Biochemist: The target is an AsnC family transcriptional regulator from Pseudomonas, with this sequence: MHTQTRLDRIDIAILAHLQQDSSLTNAALADKVNLSPSPCYIRVKRLEKNGYILRYSATLNIAKIAGSLTIYSEVELDEHRKESFQRFESTVRTYQDLQECHMVTGKIDYVLKFVCKSVVEYQAIMDELLQRNVGVARFYTFFVTRTVFQREGVDLQALLTPGNA

The starting minibinder is: GKQDKILKYVDKVVPEEKREEAKKAVKERDVNGVAAIQASKGRKEVQVILFKKDEGGNDTPHFVVPVKPESKEESKKILKEASEILNQ

Predicted complex (target, then binder):
Amino acid sequence: MHTQTRLDRIDIAILAHLQQDSSLTNAALADKVNLSPSPCYIRVKRLEKNGYILRYSATLNIAKIAGSLTIYSEVELDEHRKESFQRFESTVRTYQDLQECHMVTGKIDYVLKFVCKSVVEYQAIMDELLQRNVGVARFYTFFVTRTVFQREGVDLQALLTPGNA
Amino acid sequence: GKQDKILKYVDKVVPEEKREEAKKAVKERDVNGVAAIQASKGRKEVQVILFKKDEGGNDTPHFVVPVKPESKEESKKILKEASEILNQ
């Protein structure tokens, strides 16, 4: 049995509200979770100190600021050894346009998300990856033509609800 | 112009069963850009991308098709011709 720090119902409500709008004042947050300001502040600082809140940041409307392409790539390596995975992962980490790299189950090894300025920029990155000794056997490219929606957080209440029957 | 060169490239490079769909995209979407991306080690697979580049330099991809060149030389030719059309 693992002993773990438990979040109570009020902590979870605080996290849920901050996930939706972290610009809330402490007073506004306290009101939403039915606390006075002082105990709310203490809980928020504890959540930060204990690592439940990692950082605060803004979500930008990149499309309005600058043109960009969102691209997903499925990548297959030719060898499936620890050294091959480490070499690929360390190499792709150096590409600034690579926003996400996920090792996945199934026939392919990775799903990558790029945000690039142009098709030619993406072409150059993938040409380089094929030429480097990082074990890429093939990849398949998907250009995002329209983002139907993209959520910024997860439903914490649903995730923490005990299993359904 | 560029569309005429892209249409000729499509006739030469895009598989026959996809050719009319590609040409329709070029005309209806005002395609003015073409790129070819190597998609496998050994140049056995290429993805051809048809897109519109606007005056601000933003690319909008409209058509992507896999192509399987019969030789390494054909693969190089496909990539080179796309680059030449784009850079004119």

Structural biologist: All structures and binding outcomes here are computed predictions, plausible perhaps, but not measured.

Biochemist: Does D59R weaken or strengthen the binder's grip?

Structural biologist: It greatly weakens the predicted grip. The binder's Asp59, in strand 3, rests against the target's Ser118 and Val119 and hydrogen-bonds to the Val119 backbone. With arginine, no reliable bound arrangement emerges, perhaps because a long, positive side chain cannot replace a short hydrogen-bond acceptor. The starting design remains our template, the best so far.

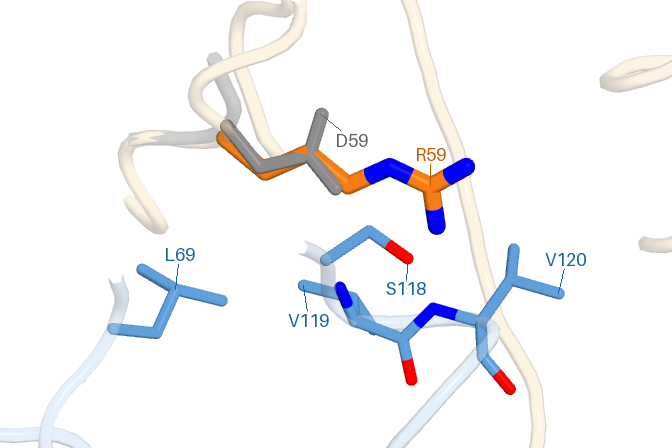
D59R is overlaid on the earlier pose, with the old side chain gray, the new one orange, and target residues Leu69, Ser118, Val119 and Val120 blue. Dashes in these pictures mark polar contacts in a single prediction; the text goes by what most predictions agree on, which may be fewer bonds.

Biochemist: Estimate whether A35P, D59Q and V64I together improve, impair or maintain binding.

Structural biologist: They likely impair it severely, so the template stays. Before replacement, the binder's Ala35 grazes target Val119 and Gln123, its Val64 meets target Phe143, and its Asp59 makes that hydrogen bond. This candidate cannot be placed with confidence. Proline may distort strand 1, and losing aspartate may hurt, but the effects are inseparable.

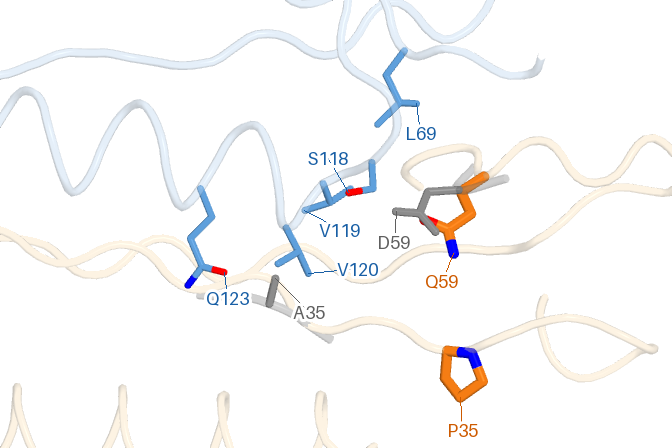
D59Q and A35P are overlaid on the earlier pose near target Ser118, Val119 and Gln123.

Biochemist: Will Q47E let the binder engage the target more strongly?

Structural biologist: Yes, more strongly, as modelled. In binder strand 2, glutamate keeps glutamine's contacts, lying against target Tyr140 and Thr141 and hydrogen-bonding to both the backbone and side chain of Thr141. A charged acceptor may strengthen those bonds. The binder's Ala39 also gains packing against target Phe139. This becomes the template.

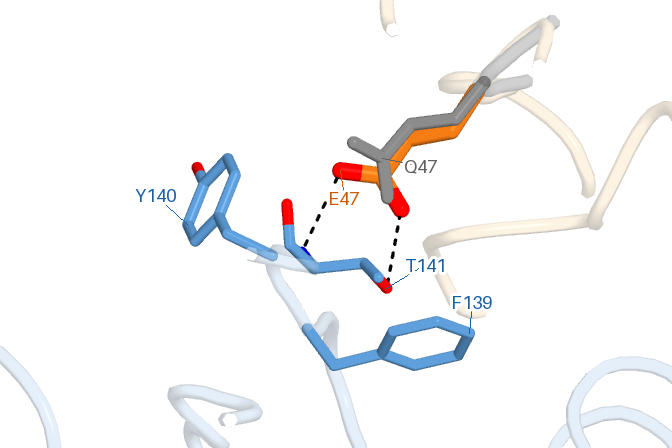
Q47E is shown beside target Phe139, Tyr140 and Thr141.

Biochemist: Predict the effect of K12R, F51Y and L79R on complex formation.

Structural biologist: It is predicted to be disfavoured, and the template stands. Binder positions 12 and 79 lie in helices, without lasting target contact before or after. In strand 2, Phe51 touches target Val119, but Tyr51 here does not. Packing also disappears between binder Ile49 and target Val119, and between binder Asp59 and target Ser118. That loosening may explain the result, though no single replacement can be blamed.

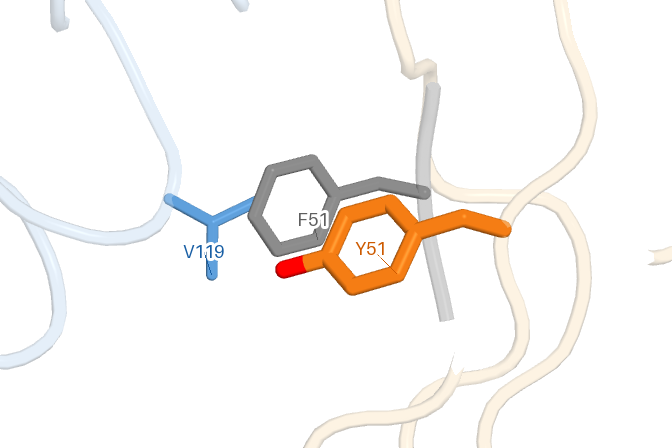
F51Y is shown with target Val119.

Biochemist: Do I37M, K44L, F51Y and K53R weaken or strengthen the grip?

Structural biologist: They strengthen it in the prediction, and all enter the template. In binder strand 1, Ile37 lies against target Tyr122, Gln123 and Phe139; the more flexible methionine also reaches Thr141. Tyr51 this time retains contact with target Val119, Arg53 newly brushes target Ser118 and Val120, and loop position 44 stays out of contact. Elsewhere, binder Arg43 settles against the like-charged target Arg138, and binder Lys41 loses its salt bridge to target Asp78. Methionine's reach may help, but its contribution is not isolated.

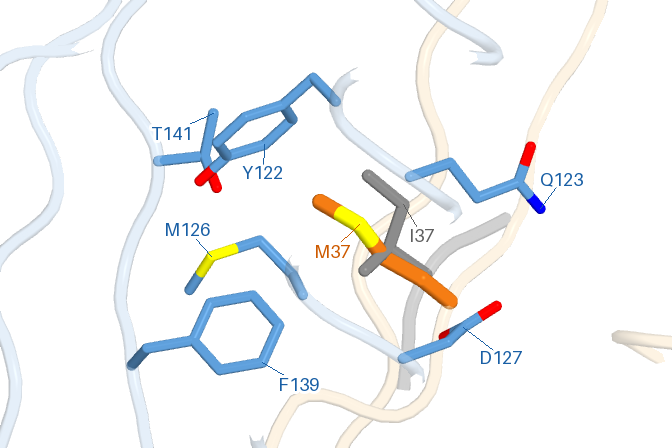
I37M is shown among target Tyr122, Gln123, Met126, Phe139 and Thr141.

Biochemist: Would you expect K8E to improve, impair or maintain binding?

Structural biologist: It likely maintains it. Neither side chain at this position in binder helix 1 makes sustained target contact, which may be why reversing the charge matters little. The replacement is not kept.

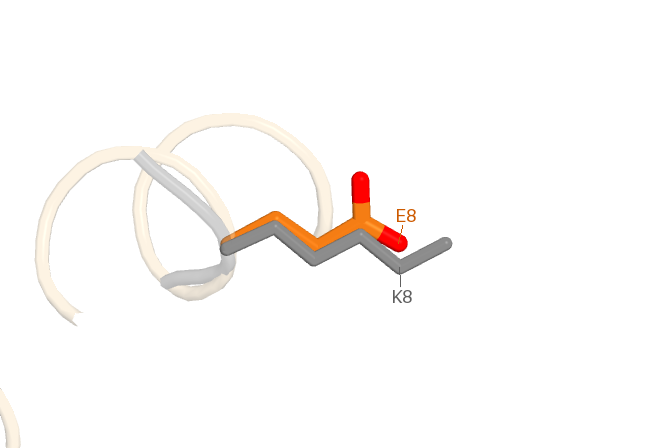
K8E is shown with no target residue close enough to draw.

Biochemist: Will D59S make the binder engage more strongly?

Structural biologist: No, less strongly, by prediction. The template's Asp59 nestles against target Leu69, Ser118 and Val119, whereas serine only skims Leu69 and Val119 and loses the backbone hydrogen bond. Binder Lys41 regains its salt bridge and Arg43 stops packing against target Arg138, yet the candidate still falls behind. Aspartate stays, its length and charge apparently suiting the backbone at the start of this target helix.

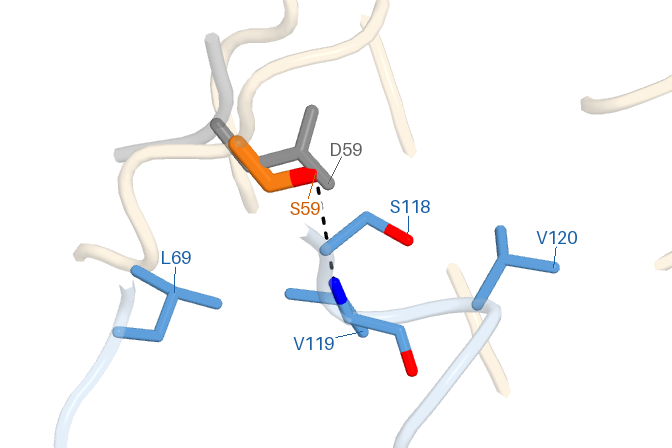
D59S is shown near target Leu69, Ser118 and Val119.

Biochemist: What do you predict for complex formation with G42D?

Structural biologist: It is predicted to be favoured, giving a new template. Neither glycine nor aspartate in this binder loop holds a target contact. However, neighbouring Lys41 recovers its salt bridge to target Asp78 and leans on Ala137, while binder Arg43 leaves target Arg138. Aspartate may act indirectly, settling the loop so that its charges are better placed.

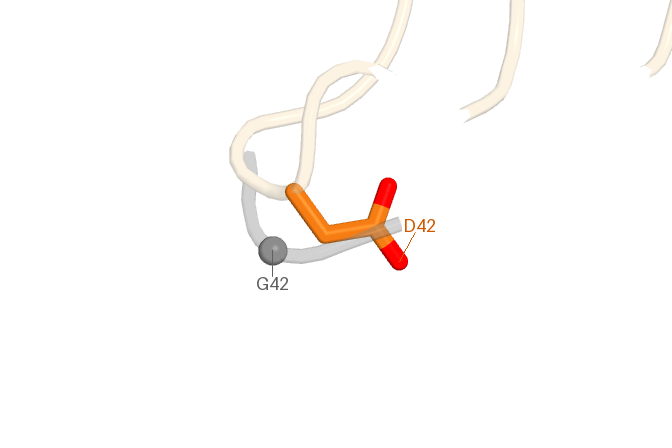
G42D is shown with no target residue within drawing distance.

Biochemist: Do S40A, K41P, N58T and L86F tighten or loosen the grip?

Structural biologist: They loosen the computed grip greatly, and none is kept. Binder Lys41 has the salt bridge and a backbone-to-backbone hydrogen bond with target Ala137. Proline, lacking both charge and an amide hydrogen, loses both and merely grazes target Leu130 and Ala137. Binder position 40 still meets target Arg138, position 58 loses a faint touch on target Gly67, and position 86 sits more firmly on target Val120. Binder Ala39 also loses its packing, and Arg43 again nears target Arg138. Proline is a plausible but unproven culprit.

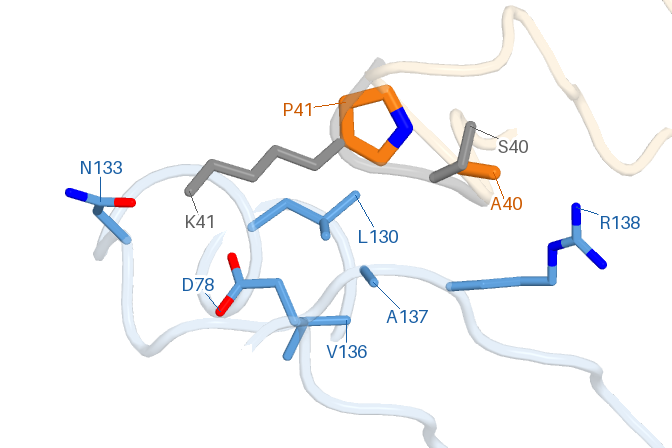
K41P and S40A are shown with target Asp78, Leu130, Ala137 and Arg138.

Biochemist: Estimate how K12R alone affects binding.

Structural biologist: It likely maintains binding, and the template is unchanged. Neither residue in binder helix 1 engages the target steadily. This suggests that the earlier setback involving K12R came from its companions or their combination, although the template differed then.

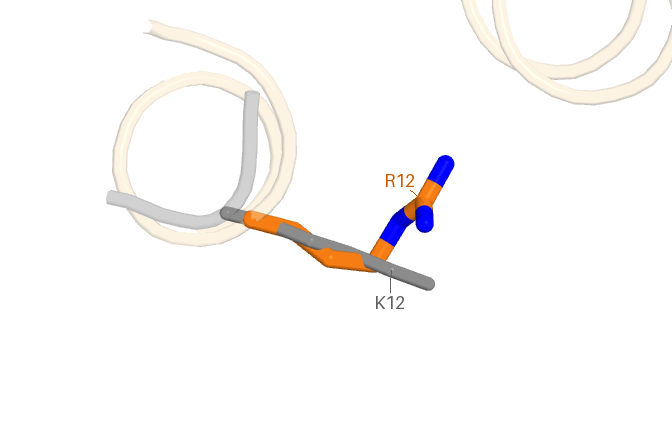
K12R is shown with no target residue near enough to include.

Biochemist: Will A35G, E45Y, R53F and N58I give stronger engagement?

Structural biologist: No, the modelled engagement is about as strong. The binder's loop residue Glu45 forms a salt bridge with target Arg138, which tyrosine trades for packing against Arg138 and Tyr140. Binder Ile58 rests on target Gly67 and Ser68, where asparagine only brushes Gly67, and binder Ile49 gains target Gln123. Meanwhile, Gly35 loses a light touch on target Val119, as does Phe53 on Ser118 and Val120. Gains and losses may cancel, and nothing carries forward.

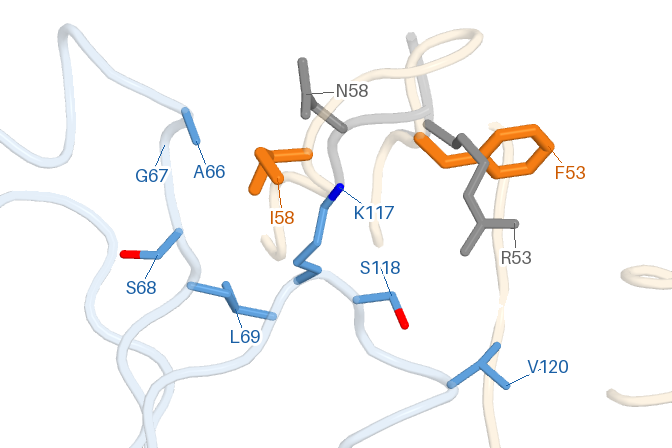
N58I and R53F are shown near target Gly67, Ser68, Ser118 and Val120.

Biochemist: Predict what E47H does to complex formation.

Structural biologist: Formation is predicted to be strongly disfavoured. Histidine still touches target Tyr140 but loses the packing and hydrogen bonds with Thr141. Binder Met37 gains target Met126, while binder Ala39 loses its packing on Phe139. The ring probably cannot reproduce the bonding geometry that glutamine and glutamate share, so Glu47 stays.

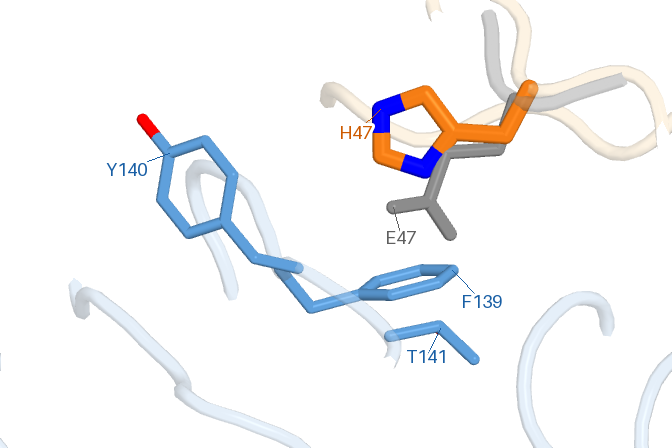
E47H is shown beside target Phe139, Tyr140 and Thr141.

Biochemist: Do E17D, V34I and E55K weaken or strengthen the grip?

Structural biologist: Neither, the predicted grip is essentially unchanged. These binder positions, in helix 2, strand 1 and a loop respectively, have no persistent target contact before or after. The template stays.

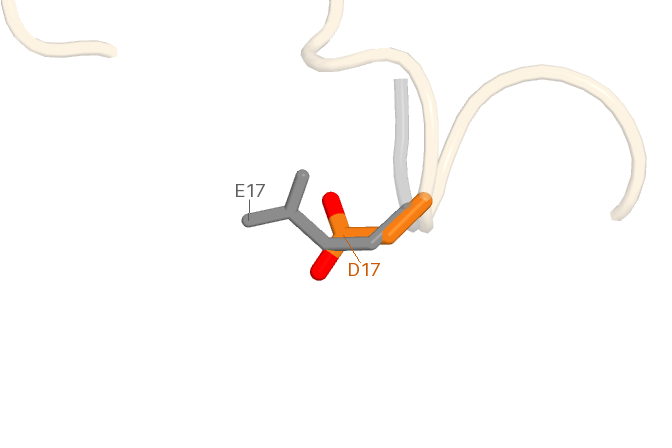
E17D is shown with no target residue close enough to draw.

Biochemist: Is R53S expected to improve, impair or maintain binding?

Structural biologist: It likely impairs it, so arginine is retained. Arg53, in binder strand 2, lightly touches target Ser118 and Val120, and the shorter serine does not. Reach may matter, though such faint contacts explain little.

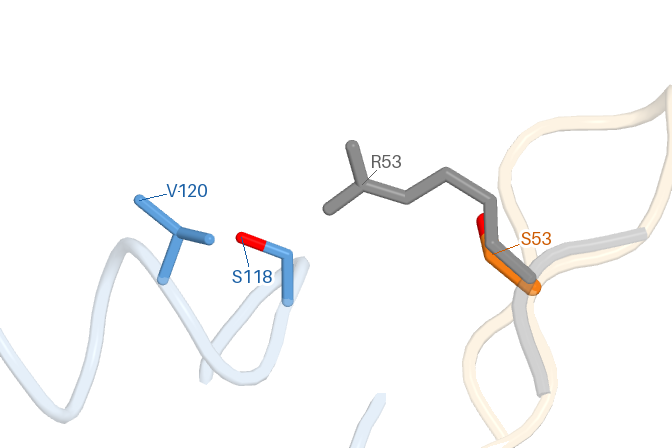
R53S is shown with target Ser118 and Val120.

Biochemist: Will R43G, G56D and E70K let the binder engage more strongly?

Structural biologist: Yes, more strongly, according to the prediction, and all are kept. These binder loop positions lack stable target contacts before and after, but binder Met37 gains packing on target Met126, and binder Leu86 on target Val120. Removing Arg43 might prevent repulsion from target Arg138, but that pairing is already absent in the template, and no replacement can be credited alone.

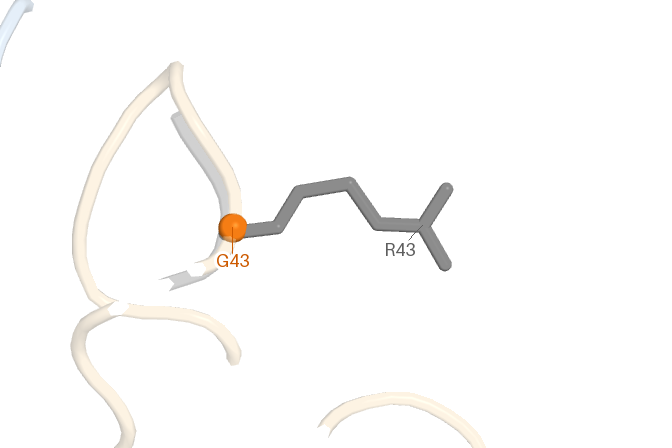
R43G is shown with no target residue within drawing distance.

Biochemist: Which candidate is best overall?

Structural biologist: That last one, predicted to bind far better than the start, with a confidently modelled interface. It carries I37M, G42D, R43G, K44L, Q47E, F51Y, K53R, G56D and E70K: GKQDKILKYVDKVVPEEKREEAKKAVKERDVNGVAAMQASKDGLEVEVILYKRDEDGNDTPHFVVPVKPKSKEESKKILKEASEILNQ

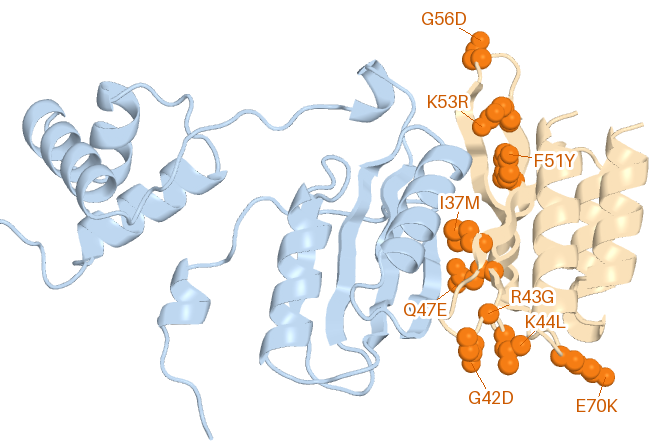
The whole final complex shows the target in pale blue and the binder in pale orange, with side chains that differ from the start as orange spheres.

Biochemist: What does this target want from a binder?

Structural biologist: The predictions favour well-placed carboxylates: binder Asp59 at the target's Val119 backbone, and binder Glu47 at its Thr141. Binder Ala36, Ala39 and Lys41 use their backbones to hydrogen-bond with target Gln123, Phe139 and Ala137. Salt bridges join binder Lys41 and Glu45 to target Asp78 and Arg138, though neither seems indispensable.

The favoured packing is largely hydrophobic. Binder Met37 lies against target Tyr122, Met126 and Phe139, while binder Ile49, Tyr51, Pro61, Val64 and Leu86 cover target Leu69, Val119, Val120 and Phe143. At the binder's margins, the predictions prefer aspartate to glycine at 42 and arginine to serine at 53.

They argue against arginine or serine at 59 and histidine at 47 and, less certainly, against proline at 35 or 41.